# Reading a basic, aromatic patch: nanobody swaps against a DUF2461 protein

Some protein surfaces ask for two things at once. The target here, a DUF2461 domain-containing protein from Bacteroidota, shows the binder a patch crowded with arginines and lysines, and set among them are the phenylalanines F64, F67, F72 and F95. A binder has to answer the positive charge with negative charge and still give those flat, greasy rings something to pack against. A few acidic target residues, such as D69 and E119, complicate the picture, because they favor the opposite charge.

The binder is a nanobody, which reaches its target mainly through three loops, CDR1, CDR2 and CDR3. Its residues are numbered straight along the chain shown, not by an antibody scheme. Everything below, structures and effects alike, comes from a structure prediction model; nobody has measured binding here.

Target sequence: MLQIKTLEFLKSLSQNNDKTWFDAHRNEYAQAKNDFELFVSRVLEGLADIDSSLAEVKAKDCIFRIFRDVRFSKDKTPYKTHFGAYLSRGGRKFFGAGYYLHIEADGKSIGGGGLWMPESALLKKVRQEIDYNFEAFQSIIQAHSFKKYFPAFEGEKLKSLPQGYTADNPAIEYLKLKNFATVSHLPDQTLTSEKCLHTYLEIFSALKPLVDFLNKALD

Starting nanobody: QVQLQESGGGLVQAGGSLRLSCAVSGSDLILRTAGWYRQAPGKQREFVASITDDGVIYYRDSVKGRFTISRDNAKNTVYLQMNSLKPEDTAVYYCNALMTTEDDEEVDYEYWGQGTQVTVSS

A model of the two together, with the target as the first chain:
Amino acid sequence: MLQIKTLEFLKSLSQNNDKTWFDAHRNEYAQAKNDFELFVSRVLEGLADIDSSLAEVKAKDCIFRIFRDVRFSKDKTPYKTHFGAYLSRGGRKFFGAGYYLHIEADGKSIGGGGLWMPESALLKKVRQEIDYNFEAFQSIIQAHSFKKYFPAFEGEKLKSLPQGYTADNPAIEYLKLKNFATVSHLPDQTLTSEKCLHTYLEIFSALKPLVDFLNKALD
Amino acid sequence: QVQLQESGGGLVQAGGSLRLSCAVSGSDLILRTAGWYRQAPGKQREFVASITDDGVIYYRDSVKGRFTISRDNAKNTVYLQMNSLKPEDTAVYYCNALMTTEDDEEVDYEYWGQGTQVTVSS
Repeated sequence: MLQIKTLEFLKSLSQNNDKTWFDAHRNEYAQAKNDFELFVSRVLEGLADIDSSLAEVKAKDCIFRIFRDVRFSKDKTPYKTHFGAYLSRGGRKFFGAGYYLHIEADGKSIGGGGLWMPESALLKKVRQEIDYNFEAFQSIIQAHSFKKYFPAFEGEKLKSLPQGYTADNPAIEYLKLKNFATVSHLPDQTLTSEKCLHTYLEIFSALKPLVDFLNKALD
Repeated sequence: QVQLQESGGGLVQAGGSLRLSCAVSGSDLILRTAGWYRQAPGKQREFVASITDDGVIYYRDSVKGRFTISRDNAKNTVYLQMNSLKPEDTAVYYCNALMTTEDDEEVDYEYWGQGTQVTVSS
């Protein structure tokens, strides 16, 4: 489980998102980050039993920085108000599908994953796999365990048909996807409870068939 | 020594497409944000698109919907798919990389590529 002070830090940061405040609270940040890193390590240990490709992955290789690049944003707040980790065989550098863990105050925490913002060559491979193996893809996303946690894919679709596919293709609504990522939301009280780790591992276990399908397509 | 190598530029007819690539090599630093700028003759360099390591994307308004930025973190490579090209897109396109250490320092190091020419004929 996560310490309550980790969520309290993220809440306070969201309310005081400036460098002066952050510098004055760097000790609280360091404690919250260490708590998150230890939690990610526990998740990786449990996830390695579910997905053996993660057996050698270290938490440090999965965790994103808290510092924002605000140069092009209308929102100039310098810090993210969450801790995030991308859990995959290459950590956050892996180009394929993986698991996403996101801790944020006020009920905004997420568990999920898939394939986010794939470049065009990878997107083409995924579309080919879905088209060729549509019955298998449907079995994955229509399974009770999947639907329990994942009501819809995230992000926008193409408005037009993807190149090389027709409107009568039985998979067409999935072929229009630009992302193959999906999430489940977690309440704050789950994160600070004994159920936290188990809940994330259940979510990731439910997601694993999709992660496997997507990564097979990219091989 | 950090090096940014752009490729994929060239001459194309209006309405055509090009795909730019920028490979980042020669560093232990983490590629945090990668992006593209462009400079037409006699004009100032202008932002085109950027993508962070956690998937946050920005576009210049004039290219939104026509250009798509993406990255492959395993190869430290950023891509710009340019569709529906117009003569006003003619410029030298520069790769920009914001790099950082593995620790929690707020310091970022900015690097620029040498540029690749994109010419869109009417």

In the starting model, the binder's D54 pairs with the target's K80, E106 with R26, D108 with R65 and E110 with R71. The binder's Y37, F47 and Y58 all pack against F72. Each mutant below is built on the best design so far and compared with it.

1. Consider E106Q/E110W, which is predicted to worsen binding by a large margin. Both positions are in CDR3. Before the swaps, E106 forms a salt bridge with the target's R26 and rests against F67, while E110 forms one with R71. Glutamine is polar but uncharged, and tryptophan is large and aromatic, so both acids are gone. The likely cost is the lost charge pairing with two arginines, but the model settles on no reliable arrangement for the mutant, and the two swaps cannot be judged separately. The starting design remains the best so far.

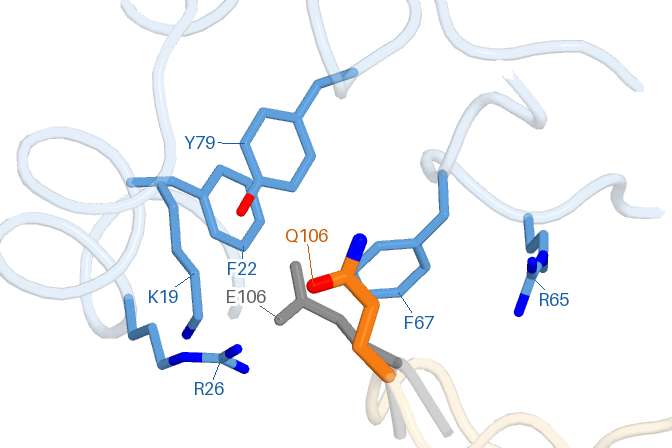
Close-up of E106Q, with the old side chain in gray, the new one in orange and the target's K19, R26, R65 and F67 among the residues in blue. Throughout, dashed lines are the polar contacts of just the one model drawn; the description keeps to bonds found in a majority of the models.

2. The D53N/D104E variant, set against the best design so far, is predicted to be a much weaker binder of the target. D53, in CDR2, only grazes the target's F64 and R92, and D104, in CDR3, has no steady contact at all. The first swap removes a negative charge near an arginine; the second keeps the charge and lengthens the side chain. Neither old contact looks important enough to explain so large a drop, and the mutant's own pose is too uncertain to read. The cause stays open, and the starting design stays in place.

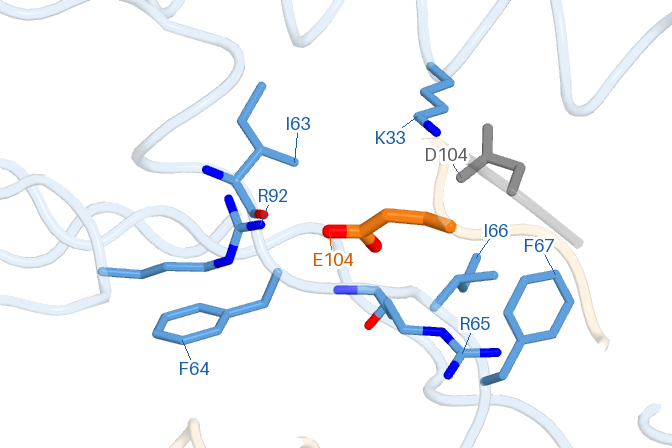
Close-up of D104E, with the target's K33, F64, R65 and F67 among the residues drawn.

3. As a result of I30W/T52N, affinity toward the target is predicted to be lost. I30 sits in CDR1 and grazes the target's R92; as tryptophan it packs against both R92 and K93. T52, in CDR2, goes from no steady contact to a light touch on D69 as asparagine. So the swapped residues gain contact, yet the mutant does worse. Nearby, the framework residues N73 and A74 lose their hydrogen bonds to the backbone of R92 and K93. Perhaps the bulky ring disturbs that neighboring contact, though the pair of swaps leaves this unproven. The mutant is set aside.

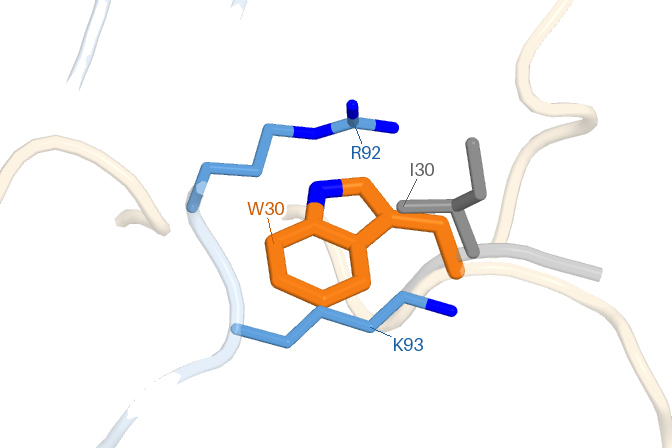
Close-up of I30W beside the target's R92 and K93.

4. Consider G55F/D103E, which is predicted to improve binding. G55 is in CDR2, and with no side chain it can do little more than brush the target's W116 and M117. Phenylalanine in its place packs against F94, W116 and M117. D103, in CDR3, touches nothing steadily, either before or after it becomes glutamate. A large aromatic side chain meeting a greasy cluster is the plausible source of the gain, but D103E came along with it and its share is unknown. This mutant becomes the best design so far, and both swaps are carried forward.

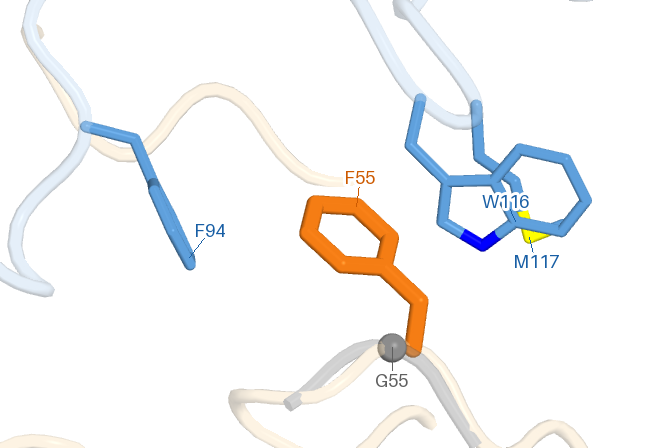
Close-up of G55F, with the target's F94, W116 and M117.

5. The E110R variant, set against the best design so far, is predicted to be an equivalent binder of the target. In the new background, E110 in CDR3 only lightly touches the target's R71 and no longer forms a clear salt bridge. Arginine here packs against R71 but also brings one positive charge up to another. Elsewhere, N73 regains its hydrogen bond to the backbone of R92, while L98 stops packing against R71. The extra packing may offset the repulsion. With no predicted gain, the swap is not kept.

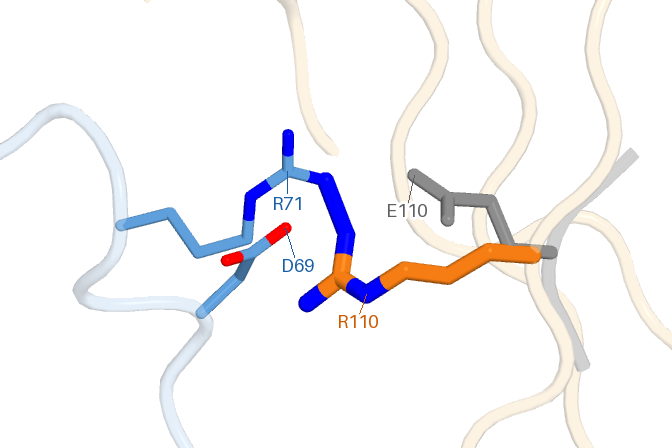
Close-up of E110R, with the target's D69 and R71.

6. As a result of L98E, affinity toward the target is predicted to be neither gained nor lost. L98, at the start of CDR3, packs against the target's R71. Glutamate replaces that with salt bridges to both R65 and R71, which sounds like a clear advantage on so basic a surface. But it also comes close to D69, which carries the same negative charge, and the binder's F55 loses its packing on F94. These gains and costs may cancel. The best design so far keeps its leucine.

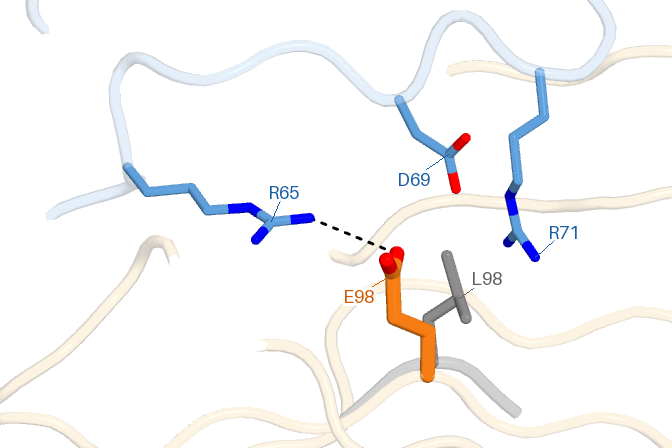
Close-up of L98E, with the target's R65, D69 and R71.

7. Consider E105H, which is predicted to worsen binding. E105, in CDR3, is busy: it forms a hydrogen bond with the target's Y29 and a salt bridge with K33, and packs against R65 and F67. Histidine keeps only a hydrogen bond from its backbone to R65. The neighboring D104 picks up contact with Y29, but that does not make up the difference. Histidine is shorter than glutamate and lacks its negative charge, so the lost pairing with K33 is a reasonable suspect. The glutamate stays.

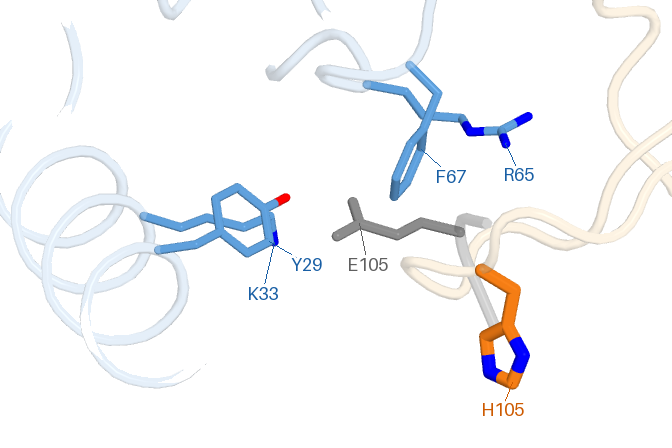
Close-up of E105H, with the target's Y29, K33, R65 and F67.

8. The Y58H/E106T variant, set against the best design so far, is predicted to be a weaker binder of the target. Y58, in CDR2, packs against the target's F72 and S73, and histidine packs on the same two residues. The clearer change is in CDR3, where threonine still rests against F67 but cannot form the salt bridge E106 makes with R26. That missing charge may account for the drop, although the change at 58 could contribute too. Neither swap is carried forward.

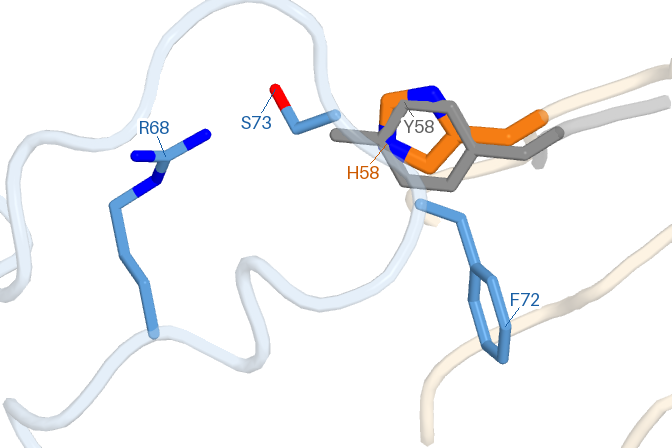
Close-up of Y58H, with the target's R68, F72 and S73.

9. As a result of D53S, affinity toward the target is predicted to be neither gained nor lost. In CDR2, D53 lightly touches the target's F64 and F94, and so does serine. The contacts around it shuffle: F55 and N73 stop packing on F94, while N73 and D28 gain hydrogen bonds to K93 and R92. With so little contact at position 53 itself, a small polar residue seems to serve as well as the acid. The aspartate is retained.

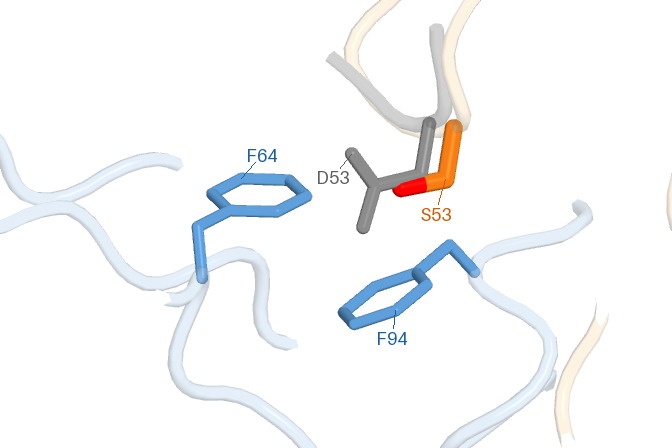
Close-up of D53S, with the target's F64 and F94.

10. Consider R32M, which is predicted to worsen binding. In CDR1, the side chain of R32 forms hydrogen bonds to the backbone of the target's F67 and R68. Methionine is of useful size but cannot hydrogen-bond in that way, and it only grazes R65. D28 gains a salt bridge with K93, while F55 loses its packing on F94. The lost backbone hydrogen bonds probably matter most. The arginine stays in the best design so far.

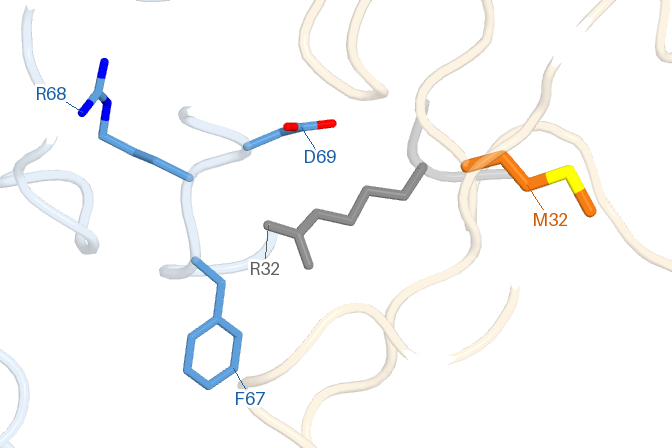
Close-up of R32M, with the target's F67, R68 and D69.

11. The I30L variant, set against the best design so far, is predicted to be an equivalent binder of the target. I30, in CDR1, packs against the target's R92; leucine packs against K93 instead. The two side chains are the same size and equally greasy, so trading one basic neighbor for another plausibly changes little. Isoleucine is kept.

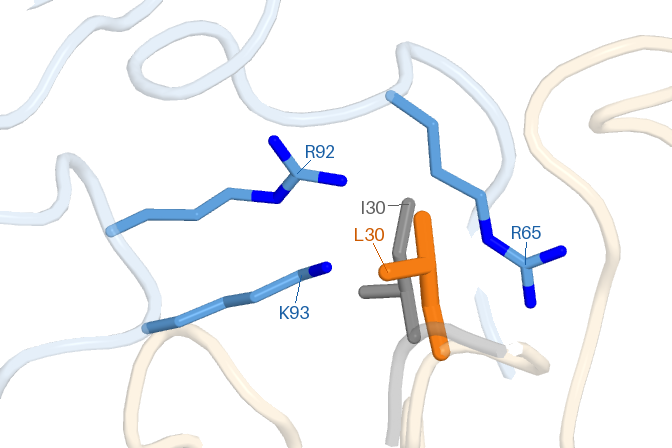
Close-up of I30L, with the target's R65, R92 and K93.

12. As a result of D53T/Y58K, affinity toward the target is predicted to be lost, and by a large margin. Both swaps are in CDR2. Threonine at 53 packs against the target's F64, a little more firmly than aspartate did. Lysine at 58 still reaches F72 and S73, but it has no aromatic ring to offer F72 and adds positive charge to a basic patch. That is a sensible suspect, though the two swaps were not separated. The best design so far is unchanged.

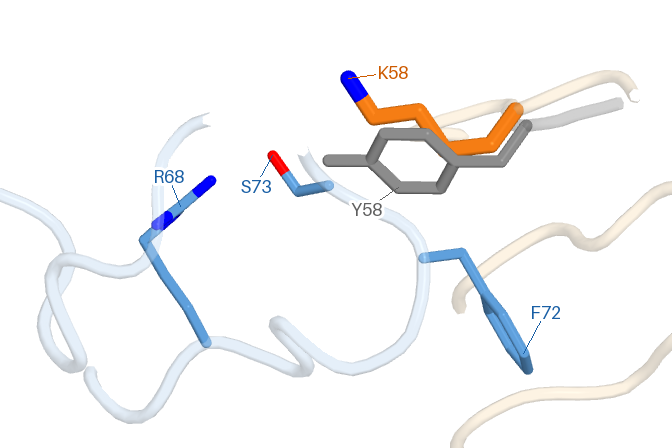
Close-up of Y58K, with the target's R68, F72 and S73.

13. Consider T101E, which is predicted to improve binding. Position 101 is in CDR3 and has no steady contact with the target, either as threonine or as glutamate. The only listed change is a loss, the hydrogen bond between E105 and the target's Y29. The contacts therefore don't explain the gain. An added negative charge facing a basic surface might help at a distance, but that is only a guess. The swap stands alone, so the predicted benefit belongs to it, and this mutant becomes the best design so far.

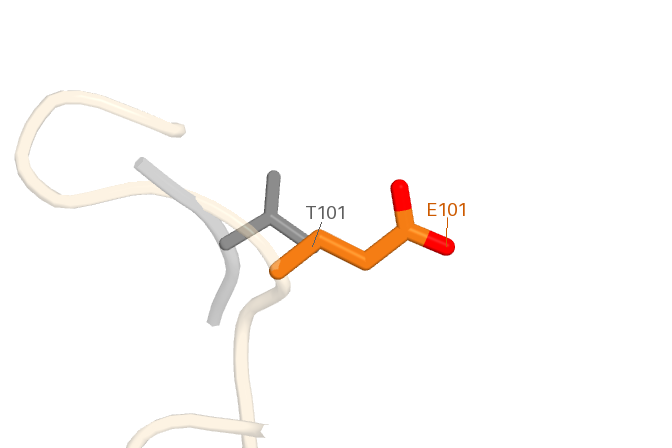
Close-up of T101E, where no target residue lies near enough to be drawn.

14. The E106R variant, set against the best design so far, is predicted to be a weaker binder of the target. E106, in CDR3, pairs with the target's R26 and packs on F67. Arginine still packs on F67, but its positive charge cannot form a salt bridge with another arginine. Losing that pairing is the likely reason for the drop. The glutamate stays.

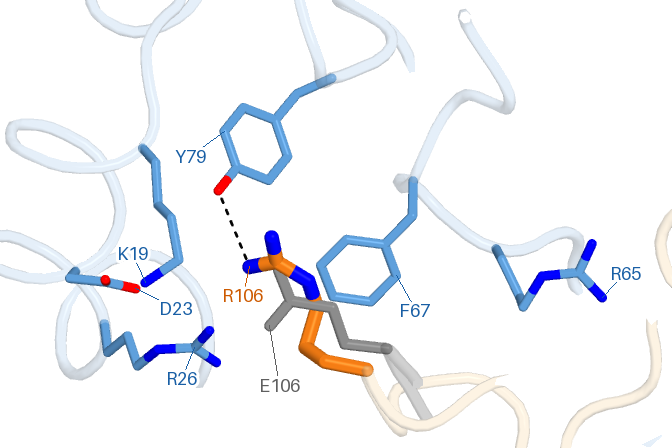
Close-up of E106R, with the target's K19, D23, R26 and F67 among the residues drawn.

The overall best is therefore the starting nanobody with G55F, D103E and T101E, predicted to bind far better than the original.

Final nanobody: QVQLQESGGGLVQAGGSLRLSCAVSGSDLILRTAGWYRQAPGKQREFVASITDDFVIYYRDSVKGRFTISRDNAKNTVYLQMNSLKPEDTAVYYCNALMTEEEDEEVDYEYWGQGTQVTVSS

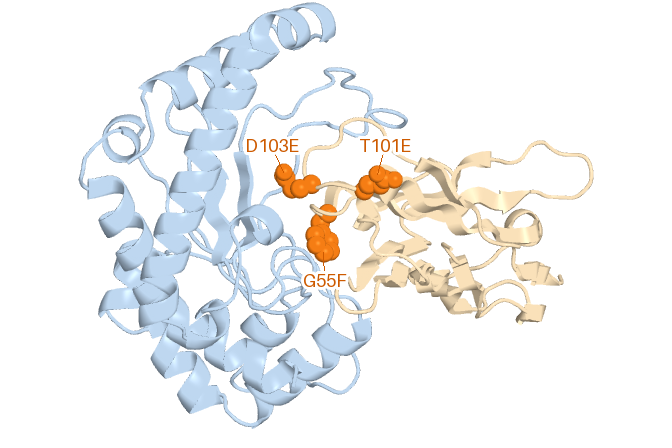
The whole final complex, with the target in pale blue, the binder in pale orange and the side chains that differ from the start as orange spheres.

## What this target wants from a binder

The predictions favor acids in CDR3 facing the target's arginines. Position 106 is the firmest case: arginine alone weakens the design, and glutamine and threonine both appear in weaker mutants, so a glutamate that can pair with R26 looks worth keeping. Position 105 also favors glutamate over histidine. An acid at 101 helps, for reasons the contacts don't show.

CDR2 favors aromatic side chains. Phenylalanine at 55 suits the W116 and M117 surface, though its credit is shared with D103E. Tyrosine at 58 suits F72; histidine and lysine there both came in weaker mutants, each with a second swap. In CDR1, arginine at 32 is favored over methionine.

Other positions are more forgiving. Leucine at 30, serine at 53, glutamate at 98 and arginine at 110 each leave predicted binding about level. That tolerance has limits: tryptophan at 30, asparagine or threonine at 53 and tryptophan at 110 all appeared in weaker pairs, where the blame can't be assigned. What to avoid, above all, is giving up the acid that meets R26, and new contact should not be mistaken for better binding.